Designing a minibinder for a bacterial Ryr domain protein

The surface this binder covers is mostly helical, mixing hydrophobic and aromatic side chains with charged ones. It belongs to a bacterial ryanodine receptor Ryr domain-containing protein. Every structure and binding outcome described here is computed rather than measured.

Target sequence: MDREQTAERLNDIIDELADIEHERWAHWQRYMHNQCEQRPDGSLVIPPDLAAQWERQIATPYRDLTDQEKESDREQVRKYLPTIVRTLSDP

Starting binder, 91 residues: MSEEIKKKIRNLGLSPEQIVLLAAAFARFNLEQAEKRGDPFGRARAFRLGYALFDELAEAYNISEEEQERLEKRLEKLMDEIEEEFARRLQ

Co-folded model of the target and the binder:
């Protein structure tokens, strides 16, 4: 199975995978908003220590993550695995 | 990862090349979702999820540590190509 064939198979279930990614994204957004201080004008302020932490996480490639951090990403992937396996099992 | 899912993954009969291609395609899928949402955190996460899927698949197929390193280097080349492709879209 080449690159194009693999991408086409994932595209066949794109709506189901997109629902999973949307839930992950929404959960992250709620977490981030909850960590912020809300100003009177409705704007959100990210605490400085958390802002620095998030910038470091963005900059850290997967291979440089600790085993615990990699396990966290693998747990997220496991939410997609049943859907991925089902689509790849179809002819 | 549950033994049920591992068994289903092994039943797919993925070759080492297909494992690498699937991980790259998953990263691409997540990157497309991040672009649709305008989510700057999602770009880094997309690549991390691709690598995390690779680790899940390597575990399911009991790939040796030595072979996993070789395949991961191939995956890194594909991820660089994906990153370059999406960088061109910004113009």
């Amino acid at each position: 199975m080449d690159r194009e064939q693999t991408a086409e198979r994932l595209n066949d279930i794109i709506d189901e995978l997109a629902d999973i990614e949307h839930e992950r994204w929404a959960h992250w957004q709620r977490y981030m908003h909850n960590q912020c201080e809300q100003r009177p004008d409705g704007s959100l302020v990210i605490p400085p220590d958390l802002a620095a932490q998030w910038e470091r996480q963005i900059a850290t490639p997967y291979r440089d993550l600790t085993d615990q951090e990699k396990e966290s990403d693998r747990e997220q992937v496991r939410k997609y695995l049943p859907t991925i396996v089902r689509t790849l099992s179809d002819p | 990862m549950s033994e049920e899912i591992k068994k289903k993954i092994r039943n797919l009969g993925l070759s080492p090349e297909q494992i690498v291609l699937l991980a790259a395609a998953f990263a691409r899928f997540n990157l497309e979702q991040a672009e649709k949402r305008g989510d700057p955190f999602g770009r880094a996460r997309a690549f991390r999820l691709g690598y995390a899927l690779f680790d899940e698949l390597a575990e399911a197929y009991n790939i040796s540590e030595e072979e996993q390193e070789r395949l991961e280097k191939r995956l890194e080349k594909l991820m660089d190509e994906i990153e370059e492709e999406f960088a061109r879209r910004l113009q």

Each step makes several swaps in the parent sequence, the best design so far. Swapped residues are always the binder's, and the residues they touch are the target's.

Binder Tyr51 lies against target Tyr62, Leu53 touches Val77, and Asp55 hydrogen-bonds to Tyr62. Would you expect arginine in place of Tyr51, alanine in place of Leu53 and serine in place of Asp55 to destabilise the complex?

Prediction: Yes, it is likely destabilised. Arg51 and Ala53 keep their partners, but Ser55 loses Tyr62, and that missing hydrogen bond may be the cost.

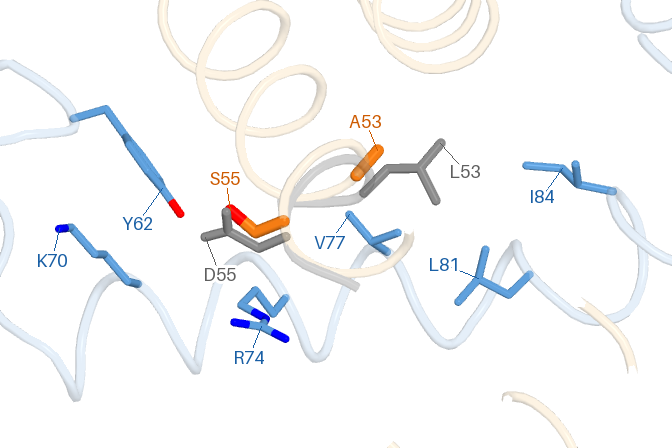
Serine in place of Asp55 and alanine in place of Leu53, with old side chains gray, new ones orange, and target residues including Tyr62 and Val77 blue. Only one of the repeated predictions is pictured each time, with dashes for its possible hydrogen bonds; the text follows the consensus of the predictions, so the two can differ.

Ile5 touches Leu81, Phe29 meets Ile14 and Leu17, Asp55 bonds to Tyr62, and Glu56 forms salt bridges with Arg74 and Arg78. With threonine, leucine, histidine and asparagine in their respective places, is the binder a weaker or stronger partner?

Prediction: Weaker, it appears. Thr5 loses contact and His55 lacks the hydrogen bond. Asn56 still hydrogen-bonds to the target, but a neutral amide probably suits two arginines less well than a carboxylate.

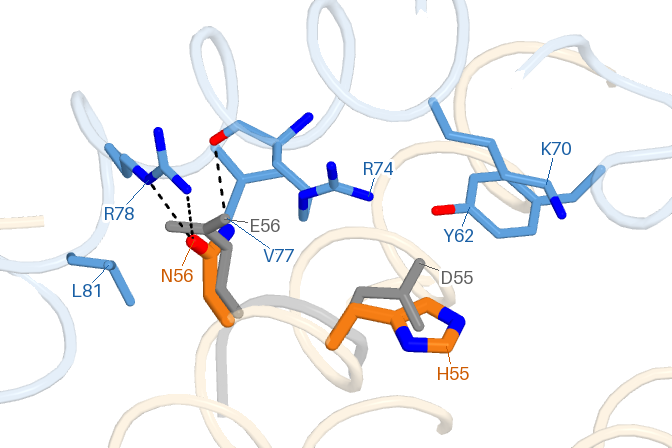
Asparagine in place of Glu56 and histidine in place of Asp55, near target Tyr62, Arg74 and Arg78.

Ile9 touches Leu81, Phe26 meets Tyr80 and Ile84, Phe41 sits among Trp28, Met32, Trp54 and Ile58, and Glu76 pairs with Arg63. Do glutamine in place of Ile9, tyrosine in place of both phenylalanines and lysine in place of Glu76 affect binding?

Prediction: They seem to: binding weakens greatly. Tyr41 keeps its neighbours, but Gln9 only grazes the target, Tyr26 loses Ile84, and Lys76 faces positive Arg63. Poorer hydrophobic packing and repulsion may both contribute.

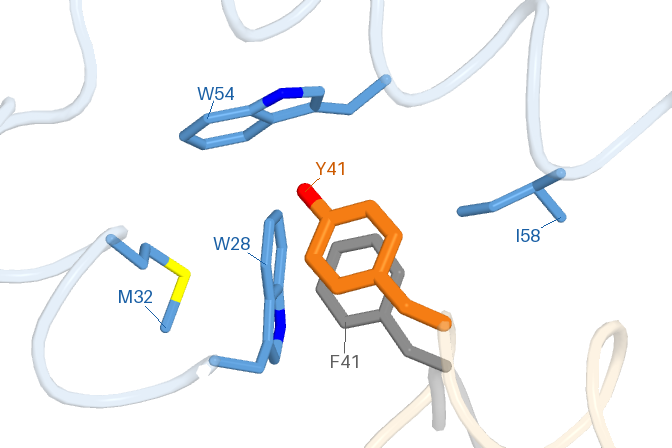
Tyrosine in place of Phe41, near target Trp28, Met32, Trp54 and Ile58.

Asp39 rests on Trp25, Asp55 bonds to Tyr62, Glu76 pairs with Arg63, and Leu78 grazes Arg3. Would you expect arginine, proline, aspartate and phenylalanine in their respective places to destabilise the complex?

Prediction: Yes, stability likely falls. Arg39 gains a salt bridge to Glu21 and Phe78 settles against Arg3, but Asp76 loses its bridge. Pro55 gives up Tyr62 and may strain the binder's third helix.

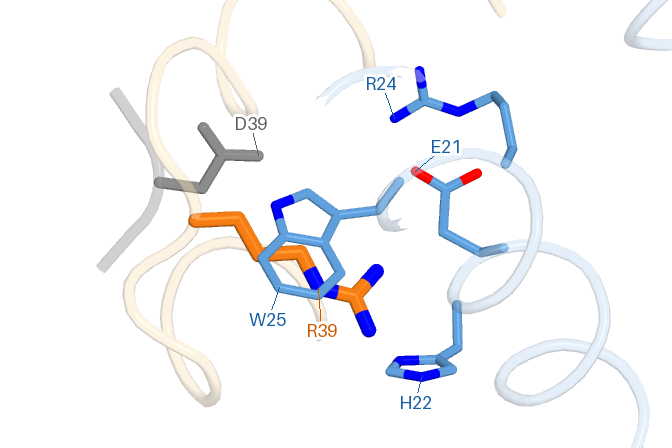
Arginine in place of Asp39, near target Glu21 and Trp25.

Leu12 touches Leu88 and Ser89, Tyr51 meets Tyr62, Ala52 nestles against Tyr62, Asp73 and Arg74, and Glu56 bridges Arg74 and Arg78. Is a variant with tyrosine in place of Leu12, valine in place of Tyr51 and Ala52, and tryptophan in place of Glu56 weaker or stronger?

Prediction: Far weaker, it appears. The binder cannot be placed reliably, so its contacts are unknown. Crowding at position 52 and lost charge at 56 are plausible causes.

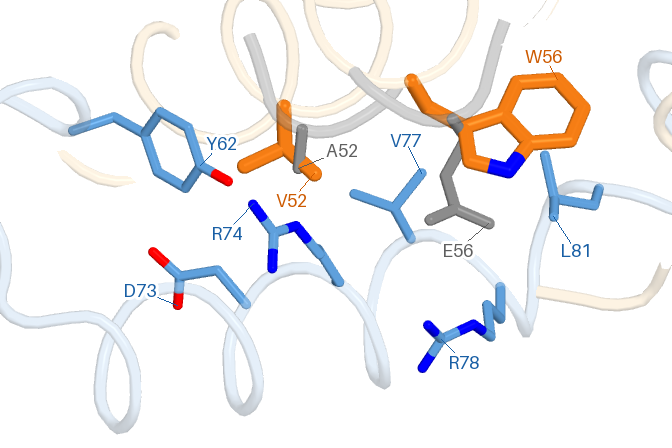
Valine in place of Ala52 and tryptophan in place of Glu56, near target Tyr62, Arg74 and Arg78.

Phe26 touches Tyr80 and Ile84, Ala44 meets Ile58, Arg48 pairs with Asp73, and Glu56 with Arg74 and Arg78. Can you tell whether histidine, leucine, valine and lysine in their respective places affect binding?

Prediction: They seem to: binding weakens sharply. No trustworthy arrangement of the complex emerges. Val48 cannot form a salt bridge, and the arginines would presumably repel Lys56.

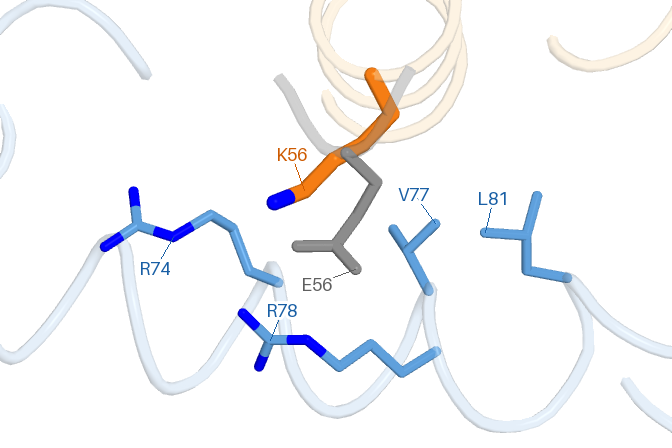
Lysine in place of Glu56, near target Arg74 and Arg78.

Gln18 touches target Met1, Leu21 meets Asp2 and Arg3, Leu22 lies among Thr6, Leu10, Ile84 and Leu88, and Glu81 pairs with Arg3. Would you expect tyrosine in place of Gln18 and Leu22, with asparagine in place of Leu21 and Glu81, to destabilise the complex?

Prediction: No, stability likely stays about the same, and the parent sequence stands. Tyr22 keeps the same neighbours, while Tyr18 and Asn21 reach Thr6, perhaps offsetting the lost salt bridge.

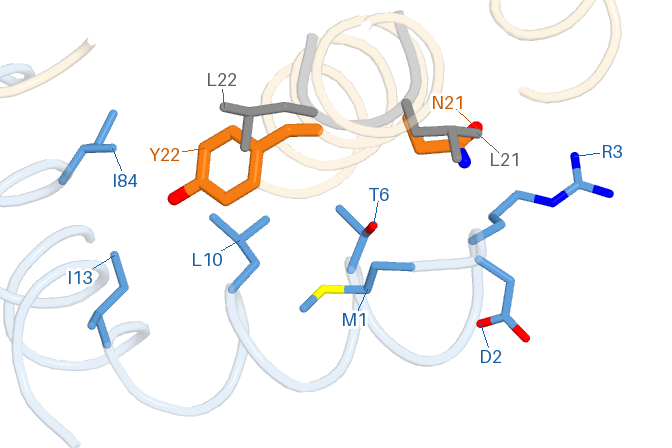
Tyrosine in place of Leu22 and asparagine in place of Leu21, near target Arg3, Thr6 and Leu10.

Lys8 touches Val85, Asn30 grazes Glu21 and Tyr80, Arg45 lies against Arg24, and Glu76 pairs with Arg63. Is a variant with arginine in place of Lys8, leucine in place of Asn30 and Arg45, and aspartate in place of Glu76 weaker or stronger?

Prediction: Stronger, it appears, and all four swaps enter the parent sequence. Arg8 and Asp76 keep their partners. Leu30 now rests on Glu21 and Tyr80, and Leu45 touches Arg24 without bringing a like charge. Added packing and relieved repulsion are likely reasons, though neither is tested alone.

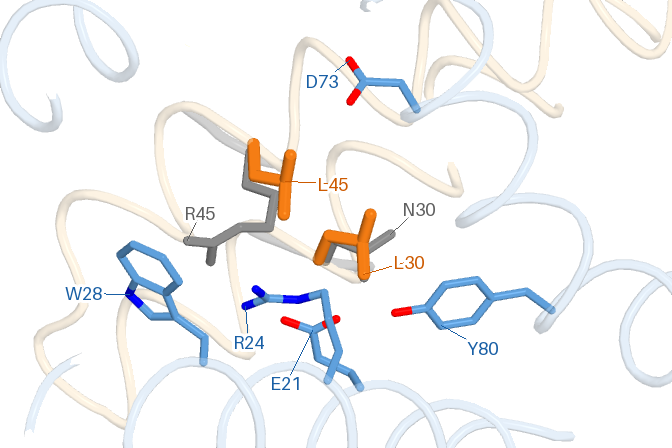
Leucine in place of Arg45 and Asn30, near target Glu21, Arg24 and Tyr80.

In this parent sequence, Gln18 and Leu21 have no lasting target contact, while Glu59 pairs with Arg74. Do glutamate in place of Gln18 and Leu21 and aspartate in place of Glu59 affect binding?

Prediction: They don't appear to, and are not kept. Neither glutamate engages the target, and Asp59 preserves the salt bridge.

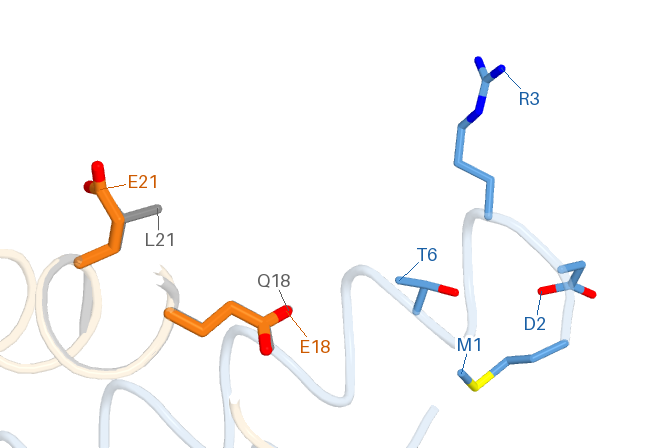
Glutamate in place of Leu21 and Gln18, near target Met1, Asp2 and Arg3.

Arg8 touches Val85, Gly42 grazes Arg24, and Ala52 sits against Tyr62, Asp73 and Arg74. Would you expect aspartate, threonine and isoleucine in their respective places to destabilise the complex?

Prediction: Yes, likely severely. Asp8 nearly loses Val85, although Thr42 hydrogen-bonds to Arg24 and Ile52 adds Val77. Binder Leu30, Asp39 and Leu49 each lose a contact, suggesting that the added bulk disturbs the fit.

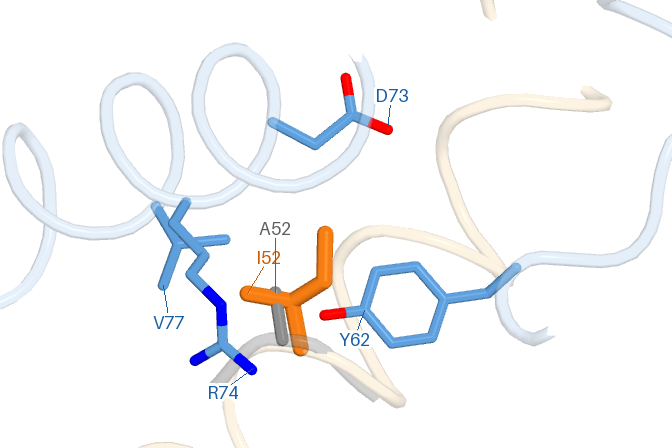
Isoleucine in place of Ala52, near target Tyr62, Asp73, Arg74 and Val77.

Arg8 touches Val85, Ala25 has no regular partner, Leu49 lies across Asp73, Gln76 and Val77, and Glu59 pairs with Arg74. With glycine, leucine, lysine and arginine in their respective places, is the binder a weaker or stronger partner?

Prediction: Weaker, it appears. Leu25 gains Thr6, Ala7 and Leu10, but Gly8 and Lys49 hardly reach the target, and Arg59 probably repels Arg74.

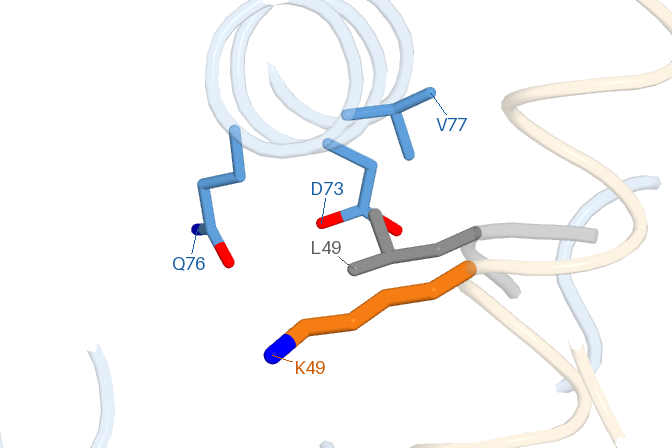
Lysine in place of Leu49, near target Asp73, Gln76 and Val77.

Gln33 touches Glu21, Arg37 hydrogen-bonds to His22 and rests on Trp25, and Tyr51 meets Tyr62. Do tryptophan, glutamine and phenylalanine in their respective places affect binding?

Prediction: Apparently not, so the parent sequence stays. Trp33 adds Ala18 and His22, possibly compensating for the hydrogen bond Gln37 lacks. Phe51 holds Tyr62 without a hydroxyl.

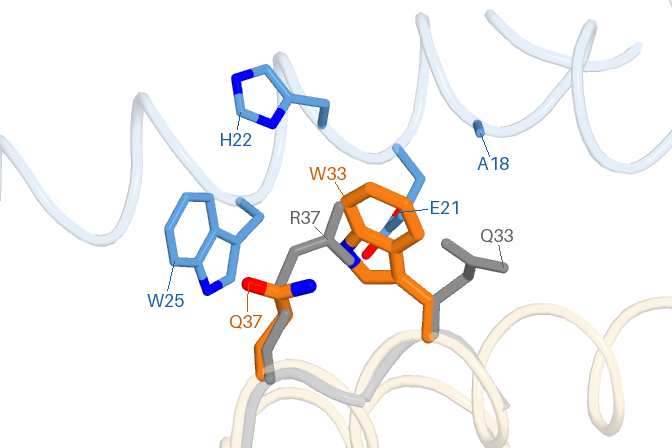
Tryptophan in place of Gln33 and glutamine in place of Arg37, near target Glu21, His22 and Trp25.

Phe29 touches Leu17 and Ala18, Leu49 covers Asp73, Gln76 and Val77, and Glu56 bridges Arg74 and Arg78. Would you expect tyrosine, glycine and aspartate in their respective places to destabilise the complex?

Prediction: Yes, likely by a wide margin. Tyr29 adds hydrogen bonds to the target backbone and Asp56 keeps both bridges, so suspicion falls on Gly49, which sheds most of the packing and may loosen its helix.

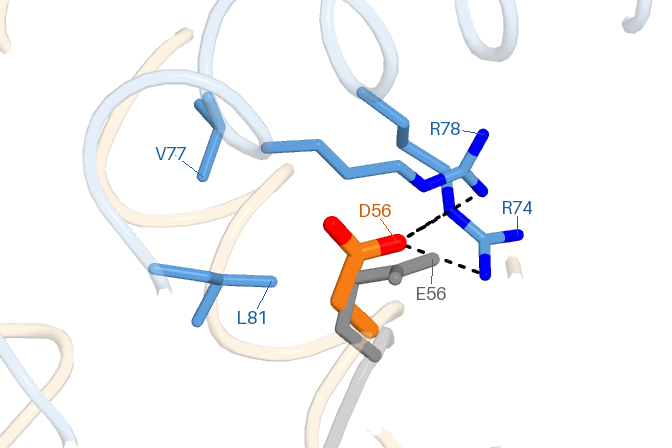
Aspartate in place of Glu56, near target Arg74 and Arg78.

Leu21, Ala58 and Ser64 make no consistent target contact. With glutamate, valine and proline in their respective places, is the binder a weaker or stronger partner?

Prediction: Apparently neither, probably because the new residues also stay clear of the target. None is kept.

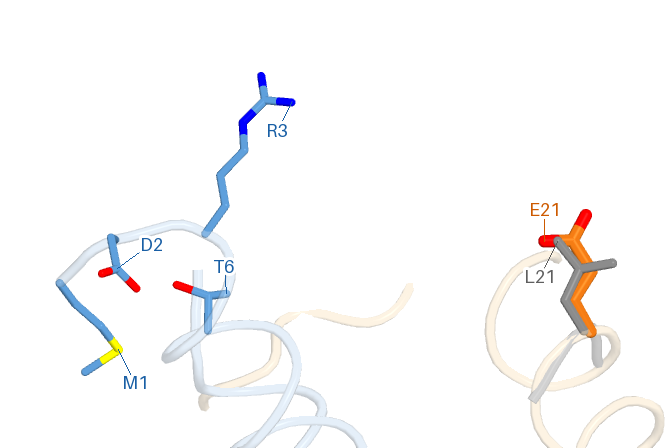
Glutamate in place of Leu21, near target Arg3 and Thr6.

Leu21 lacks a steady partner, Phe26 touches Tyr80 and Ile84, Phe29 meets Leu17 and Ala18, and Phe41 meets Trp28 and Ile58. Can you tell whether aspartate, alanine, leucine and valine in their respective places affect binding?

Prediction: They don't appear to, and the parent sequence remains. Ala26 only brushes Leu10, but Asp21 finds Arg3, Leu29 shifts to Leu10 and Ile14, and Val41 meets Trp54 and Ile58. Repacking may make up for the missing rings.

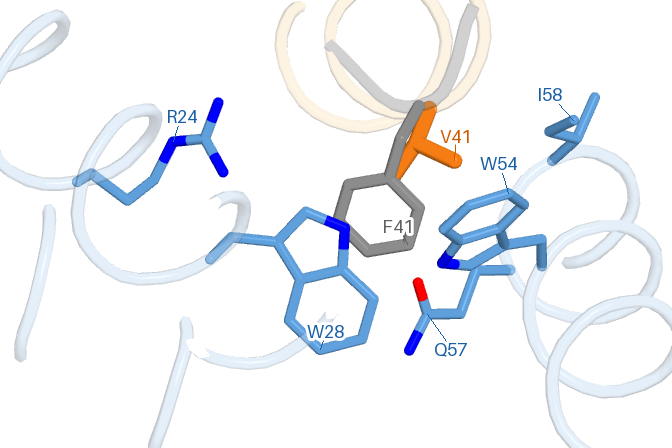
Valine in place of Phe41, near target Trp28, Trp54 and Ile58.

Binder Met1 touches Arg78, Ala25 has no regular partner, Asp55 bonds to Tyr62, and Glu56 bridges Arg74 and Arg78. Would you expect isoleucine, leucine, glycine and aspartate in their respective places to destabilise the complex?

Prediction: Yes, it is likely destabilised. Ile1 and Leu25 add contacts and Asp56 keeps its bridges. Gly55 bonds to Arg74 through its backbone but loses Tyr62, again suggesting that Asp55 matters.

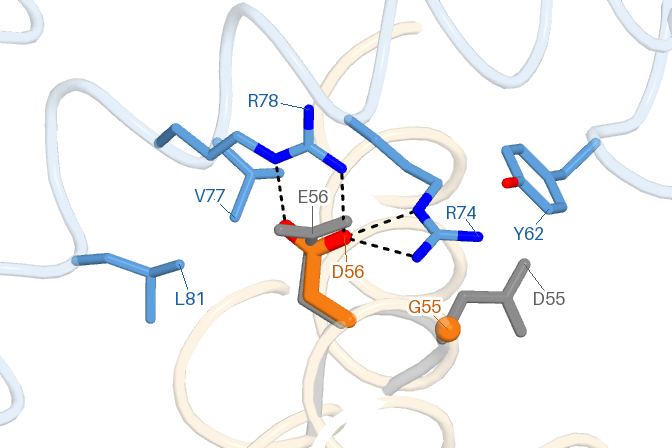
Aspartate in place of Glu56 and glycine in place of Asp55, near target Tyr62, Arg74 and Arg78.

Binder Met1 touches Arg78, Arg8 meets Val85, Pro40 grazes Ile58, and Ala52 adjoins Tyr62, Asp73 and Arg74. With threonine, isoleucine, methionine and lysine in their respective places, is the binder a weaker or stronger partner?

Prediction: Much weaker, it appears. The modelled complex is too uncertain to show contacts, but lysine may overfill position 52, as valine and isoleucine may have done.

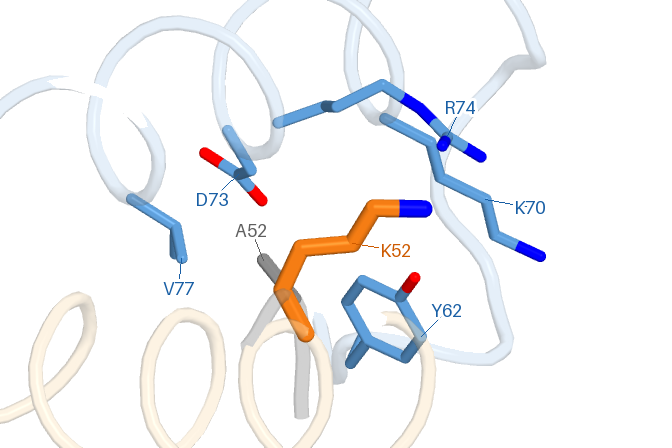
Lysine in place of Ala52, near target Tyr62, Asp73 and Arg74.

Ile5 touches Leu81, Leu21 has no lasting partner, and Leu22 meets Ile84 and Leu88. Do methionine in place of Ile5, phenylalanine in place of Leu21 and isoleucine in place of Leu22 affect binding?

Prediction: They seem to: binding improves, and all three are kept. Met5 moves to Pro82, Ile22 to Thr6, and Phe21 spreads over Arg3, Thr6 and Ala7, while binder Glu17 gains a salt bridge to Arg3. Better coverage of the target's first helix may explain the gain.

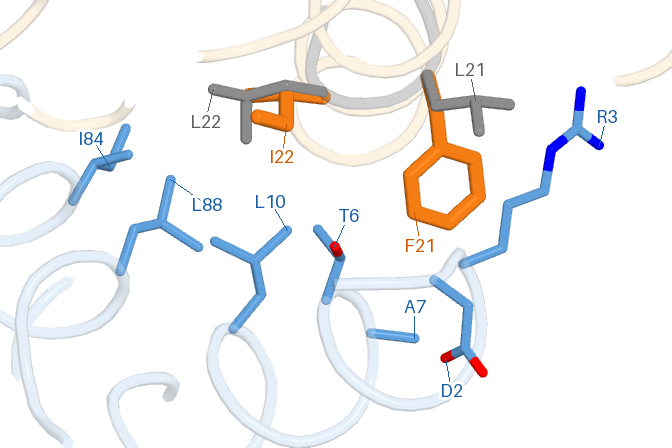
Isoleucine in place of Leu22 and phenylalanine in place of Leu21, near target Arg3, Thr6 and Ala7.

The best design carries Met5, Arg8, Phe21, Ile22, Leu30, Leu45 and Asp76, and is predicted to bind far better than the starting binder.

Final sequence: MSEEMKKRIRNLGLSPEQIVFIAAAFARFLLEQAEKRGDPFGRALAFRLGYALFDELAEAYNISEEEQERLEKRLDKLMDEIEEEFARRLQ

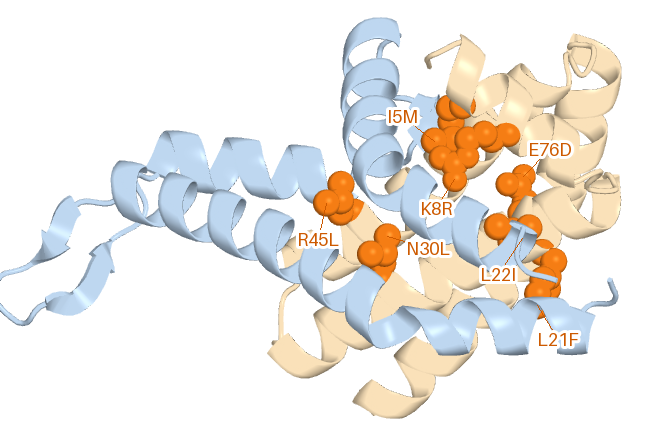
The whole final complex, with the target pale blue, the binder pale orange, and side chains that differ from the start as orange spheres.

Because swaps always come in groups, lessons about single positions are inferences. The predictions favor a third binder helix closely matched to target Tyr62 and the stretch from Asp73 to Arg78. On the binder, that means positive Arg48, hydrophobic Leu49, small Ala52, hydrogen-bonding Asp55 and acidic Glu56 and Glu59. They also favor leucines at binder positions 30 and 45, and an aromatic ring at 21 over the target's first helix. Binder positions 26, 29 and 41 seem to tolerate smaller nonpolar side chains. The changes to avoid are added bulk at 52, lost packing at 49, removal of the acids at 55 and 56, and positive charges facing the target's arginines.